# Side-chain substitutions in a nanobody against an Alienimonas protein

The target was a signal transduction histidine kinase dimerisation/phosphoacceptor domain-containing protein from Alienimonas.

Target sequence: MSLPPASPDPDRLRQLGHDVKTYLGIVTMGLELLPALRDDPAQFDAMLAEIRSEGIAPLRELVAELAGDAAA

Starting nanobody, numbered sequentially along the chain: QVQLVESGGGLVQAGGSLRLSCAASGFISEASWTHWYRQAPGKEREWVAAITYDGRSKHYADSVKGRFTISRDNAKNTVYLQMNSLKPEDTAVYYCNVAQIGEDLGVEDYWGQGTQVTVSA

A model of the two together, with the target as the first chain:
């Protein structure tokens, strides 16, 4: 809720909360599953890739947008 | 406030098939993951399969890969585990678990009561 002052639109804040939960969920649940996959390198690597591409990367983009770190 | 009810367990001969269902009531987040676990007598519970809410990501334990398929029907709030080519070592109580990120951004875990699967030689 301590977002930059560009627009405190309630619908934008609600979508932001949904997106955070989505990306955090992928990271959290993906990491919890990795130990079960450690003897299956193909699935282990696929899970790591999913954590990075669907969780971490979108979270980084979201945080960059909120912090005003968008590339010039 | 999620309640999960598993069904579809039973007795089946080796080589046979069963389809388990996990019916959910209450709010299921679009960010949730649904898992199947199993526990054989005298053994620790082990993870079997996982599916994301949108069904695009599915993962399987090595021991069931190629034989079990996880799927979901979000209109019915139900996740399925299709178990083919069953072996006696698949005998266990099968549990459904939903994990989701709650309002405090912590993980909420919900568990069903389990359904018995018995595979005879």

Structures and outcomes alike were computed, not measured, with each change judged by how a predictive model scored the interface.

## A31S+D109H

The nanobody's A31, in CDR1, lay against target K21 and T22, while D109, in CDR3, had no consistent contact. The candidate ranked better and became the best design so far. S31 kept only the K21 contact, H109 grazed target E32, and nanobody W33 and V107 gained contacts with target G30 and M29, respectively. Removing a negative charge near E32 may have helped, although the substitutions were not separated.

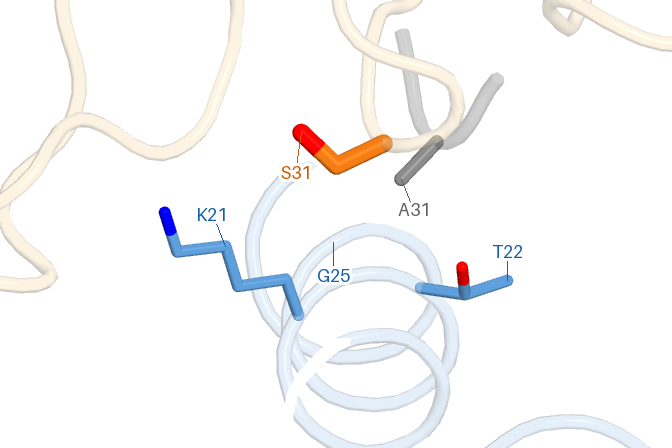
A31S beside target K21, T22 and G25, with the old side chain gray, the new one orange and target residues blue. Here and below, any dashes link polar atoms that lie close in one sampled model; some don't hold up in repeat predictions, and the text doesn't count them.

## S31L+R56K+L105F

S31 touched target K21, L105 in CDR3 met K21 and L24, and R56 in CDR2 had no stable partner. This combination ranked far worse and was dropped. L31 shifted to target T22, F105 lost L24, and K56 remained unengaged. Nanobody E30 also lost its hydrogen bond to target H18, suggesting that the bulkier side chains displaced the loops.

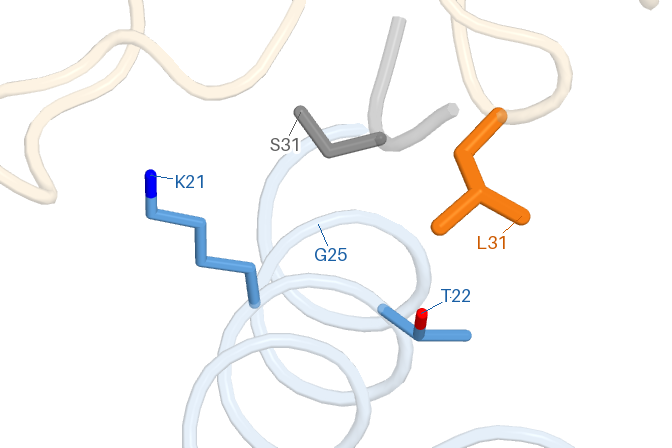
S31L with target K21, T22 and G25.

## E30N+I101G

E30, in CDR1, hydrogen-bonded to target H18, and I101, in CDR3, rested on target L24, G25 and M29. The ranking hardly moved, and the best design so far stayed. Neither new residue held a contact, but nanobody S31, W33 and H59 gained target I26, E50 and L37, respectively. The lost interactions were apparently dispensable or compensated.

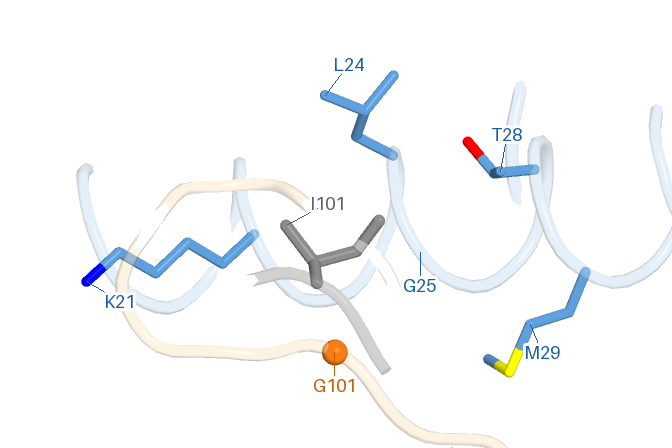
I101G with target K21, L24, G25, T28 and M29.

## I101V+L105H

I101 and L105 together covered target K21, L24, G25 and M29. The candidate was far inferior by the score and was discarded. V101 reached only target T28, and H105 made no lasting contact. Since glycine at 101 had been tolerated, losing the nonpolar leucine at 105 seemed the likelier cause.

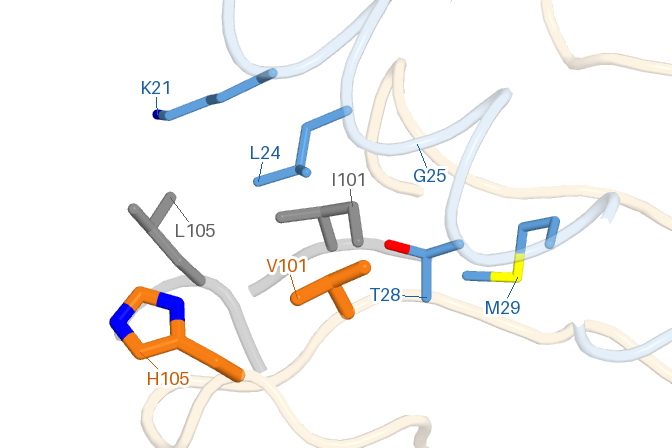
I101V+L105H with target K21, L24, G25, T28 and M29.

## S57E+L105R

S57, in CDR2, hydrogen-bonded to target E50, and L105 lay on target K21 and L24. Predicted to bind far worse, this pair was not kept. The model found no reliable pose, so the new contacts were unknown. Repulsion was plausible at both sites, with glutamate placed near E50 and arginine near K21.

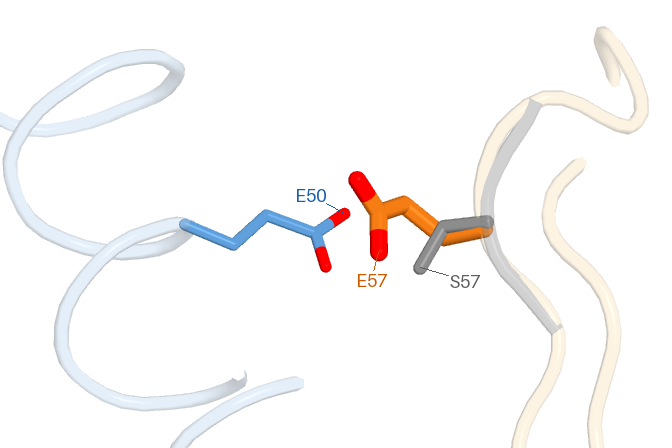
S57E near target E50, with the variant laid onto the earlier design's pose.

## S31F+W33L+H109R

S31 met target K21, W33 in CDR1 spanned target M29, G30 and M47, and H109 brushed target E32. The result ranked far worse and was set aside. F31 moved onto target T22 and G25, L33 of the nanobody reached only the target's L33, and R109 formed a salt bridge with E32. Hydrogen bonds to target H18 and E50 disappeared. The new ion pair probably could not offset the rearranged CDR1 packing.

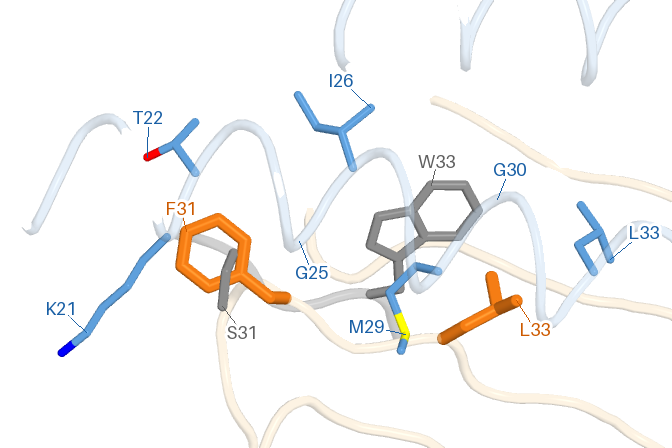
W33L+S31F with target K21, T22, G25, I26, M29, G30 and L33.

## E30R+W33R+A99D

E30 bonded to target H18, W33 covered target M29, G30 and M47, and A99 in CDR3 touched M29. This candidate was predicted to bind better and became the best design so far. R33 lay along target M29, L33 and M47 and formed a salt bridge with E50, while nanobody S31 settled against target T22, G25 and I26. R30 and D99 made only glancing contacts.

Arginine seemed well suited to position 33, since its hydrocarbon stem can cover nonpolar residues while its charged tip reaches a carboxylate. Its contribution was not isolated, however.

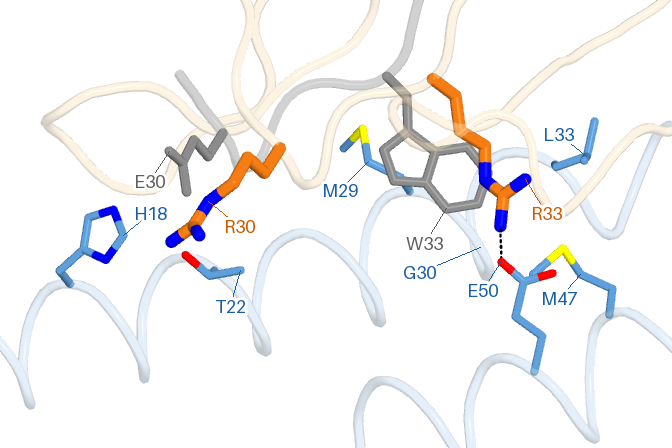
W33R+E30R with target H18, T22, M29, G30, L33, M47 and E50.

## R30E+R33W+T52N

R30 skimmed target H18 and T22, R33 bridged to target E50, and T52 in CDR2 lay at the edge of E50. The candidate ranked worse and was not adopted. E30 stayed peripheral, W33 preserved the packing on target M29, L33 and M47, and N52 hydrogen-bonded to E50. That neutral bond may have been a poor replacement for the salt bridge.

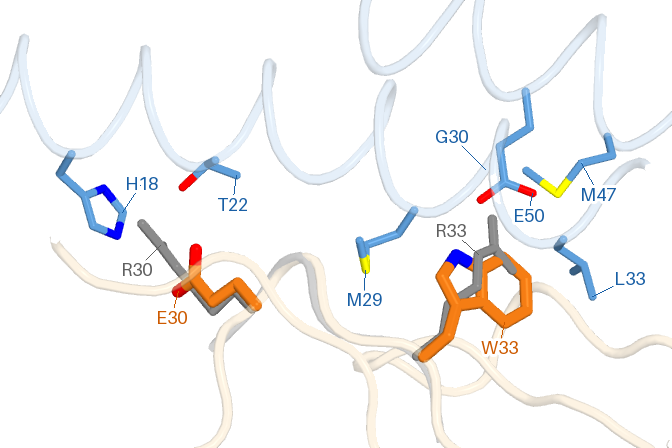
R33W+R30E with target H18, T22, M29, G30, L33, M47 and E50.

## K58L+H59F

In CDR2, K58 grazed target Q43, while H59 hydrogen-bonded to it and packed against target L33, L37 and M47. The pair proved inferior by the score and was dropped. L58 remained marginal. F59 added target A46 but could not form the hydrogen bond, and nanobody R33 lost target L33. The larger nonpolar ring may have disturbed its neighbor.

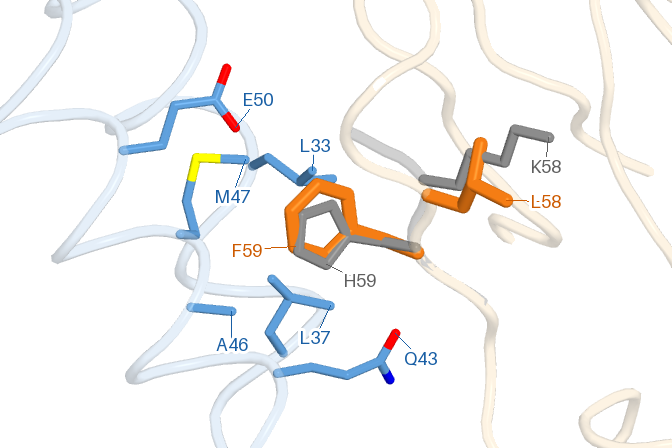
H59F+K58L with target L33, L37, Q43, A46, M47 and E50.

## R33W+I101L

R33 paired with target E50, and I101 now contacted target K21, G25, T28 and M29. Predicted binding was worse, so neither substitution was carried forward. W33 covered target I26, M29, G30 and M47, and L101 met L24 and M29. The salt bridge vanished, as did nanobody S31's packing on the target helix, and either loss could have accounted for the decline.

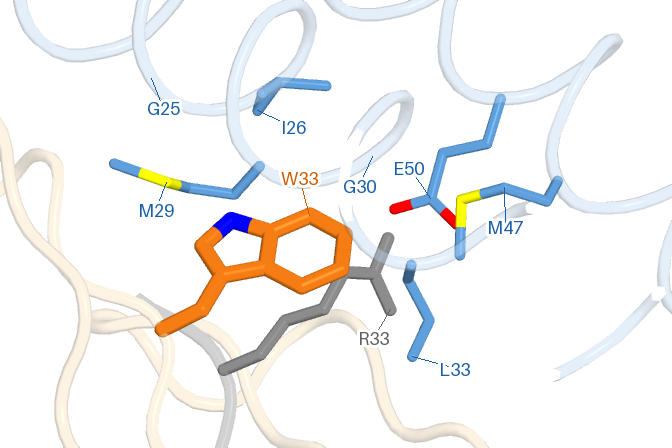
R33W with target G25, I26, M29, G30, L33, M47 and E50.

## D99N+I101L

D99 only brushed target M29, while I101 lay across target K21, G25, T28 and M29. Superior by the score, this candidate became the best design so far. N99 lightly touched target M29 and E32, and L101 sat on L24 and G25. The neutral amide may have relieved repulsion from E32. Leucine's presence in this improvement also pointed to R33W as the previous candidate's liability.

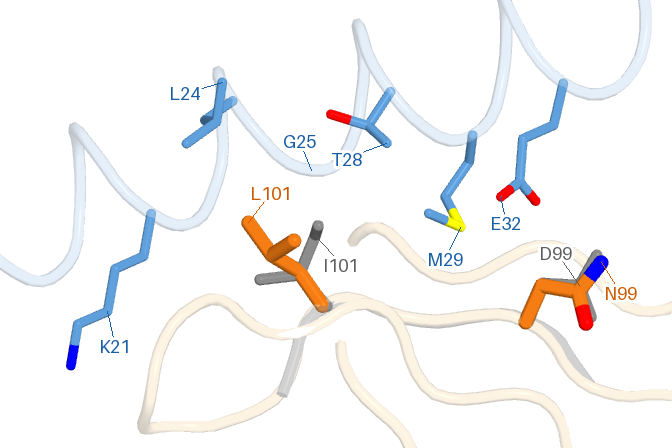
I101L+D99N with target K21, L24, G25, T28, M29 and E32.

## R30E+E103D

R30 by now had no persistent contact, and E103 in CDR3 just reached target K21. The candidate ranked about level and was not taken up. E30 regained the hydrogen bond to target H18 and touched T22, while D103 remained marginal. Both positions appeared to matter little.

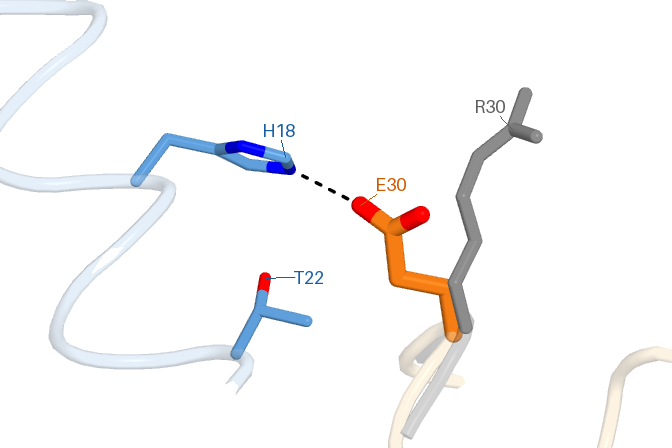
R30E with target H18 and T22.

## R33I+S57R

Both R33 and S57 engaged target E50, by a salt bridge and a hydrogen bond, respectively. This pair ranked far worse and was abandoned. I33 retained target M29 and L33 but lost M47, while R57 took over the salt bridge. Charge pairing alone was apparently insufficient, perhaps because arginine at 33 combined it with packing.

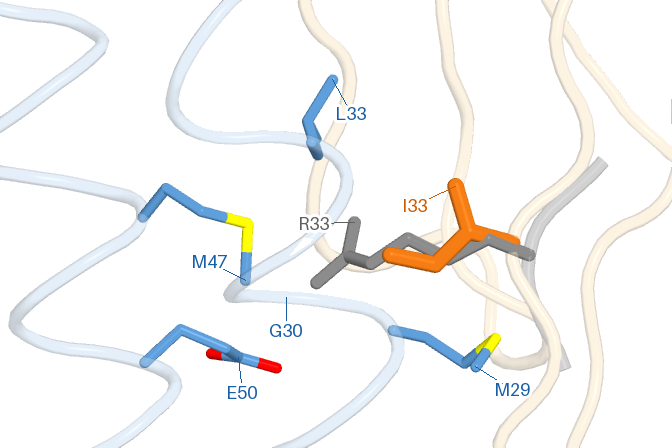
R33I with target M29, G30, L33, M47 and E50.

## S31N+R33W

S31 nestled against target T22, G25 and I26, and R33 joined nonpolar packing to the bridge with target E50. The candidate was predicted to bind far worse and was discarded. N31 kept only G25, and W33 kept the packing without the bridge. A poorer fit at 31 probably compounded the lost charge.

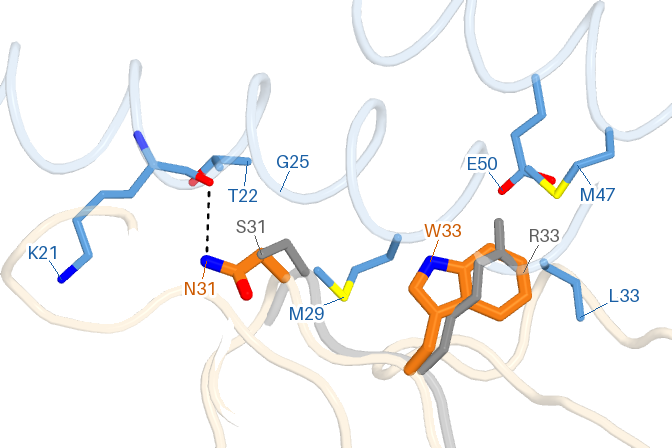
R33W+S31N with target K21, T22, G25, M29, L33, M47 and E50.

## S31T+H35W+H59Y

S31 contacted target T22, G25 and I26, H35 in CDR1 grazed target L33, and H59 met target L33, L37 and Q43. By the score the combination was far inferior, and it was not kept. T31 lost I26, W35 packed against target E32 and L33, and Y59 added target A46, M47 and a hydrogen bond to E50. These richer contacts did not explain the decline, although nanobody R33's loss of target L33 hinted at crowding.

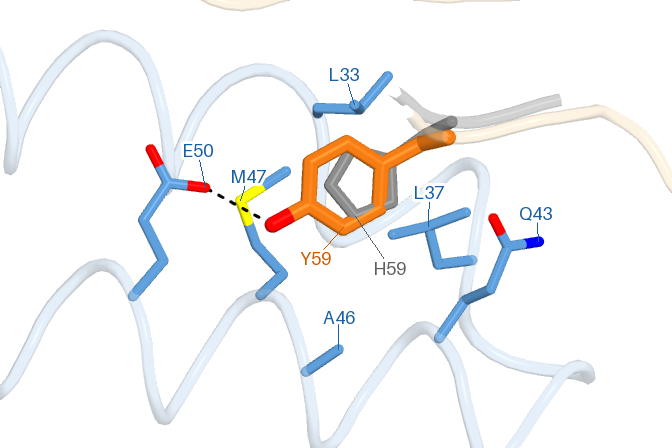
H59Y with target L33, L37, Q43, A46, M47 and E50.

## S31K+R33H

S31 again started against target T22, G25 and I26, and R33 against M29, L33, M47 and E50. The candidate ranked far worse, leaving the best design so far unchanged. K31 only skimmed target T22 and M29. H33 hydrogen-bonded to the backbone of M29 but lost M47 and E50. Lysine was probably too long for its site, and histidine too short.

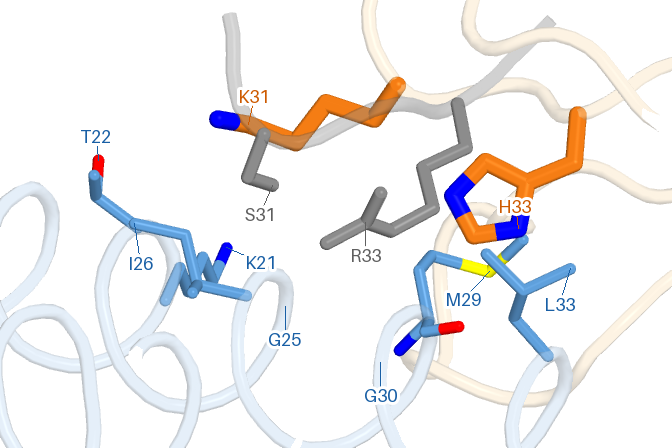
R33H+S31K with target K21, T22, G25, I26, M29, G30 and L33.

## What the predictions favored

The best design overall carried E30R+A31S+W33R+A99N+I101L+D109H. It ranked far better than the starting nanobody, and its interface was modelled with confidence.

Final sequence: QVQLVESGGGLVQAGGSLRLSCAASGFISRSSRTHWYRQAPGKEREWVAAITYDGRSKHYADSVKGRFTISRDNAKNTVYLQMNSLKPEDTAVYYCNVNQLGEDLGVEHYWGQGTQVTVSA

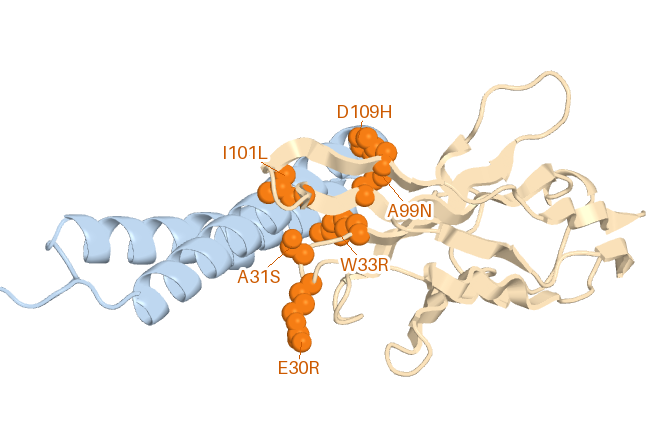
The final complex, with the target pale blue, the nanobody pale orange and side chains that differ from the start as orange spheres.

The predictions favored arginine at nanobody position 33, lying across target M29, L33 and M47 and pairing with E50. They also favored small residues at 31, against target T22, G25 and I26, and at 57, where serine hydrogen-bonded to E50. Every candidate that replaced R33, S31 or S57 ranked worse, though always with other substitutions present.

In CDR3, nonpolar L101, L105 and V107 covered target K21, L24, G25 and M29, with 105 apparently less forgiving than 101. Nanobody H59 and framework W47 packed around target L33 and L37. Two other framework residues, never varied, added polar contacts: Y60 made a backbone hydrogen bond with target Q43, and K65 paired with target D40.

The predictions argued against extra bulk at nanobody position 31, larger rings at 35 and 59 and, more tentatively, acidic residues facing target E32 or E50. Position 30 tolerated varied chemistry. Overall they favored a close fit to the target's helices, with charge pairing supported by packing, over simply adding contacts.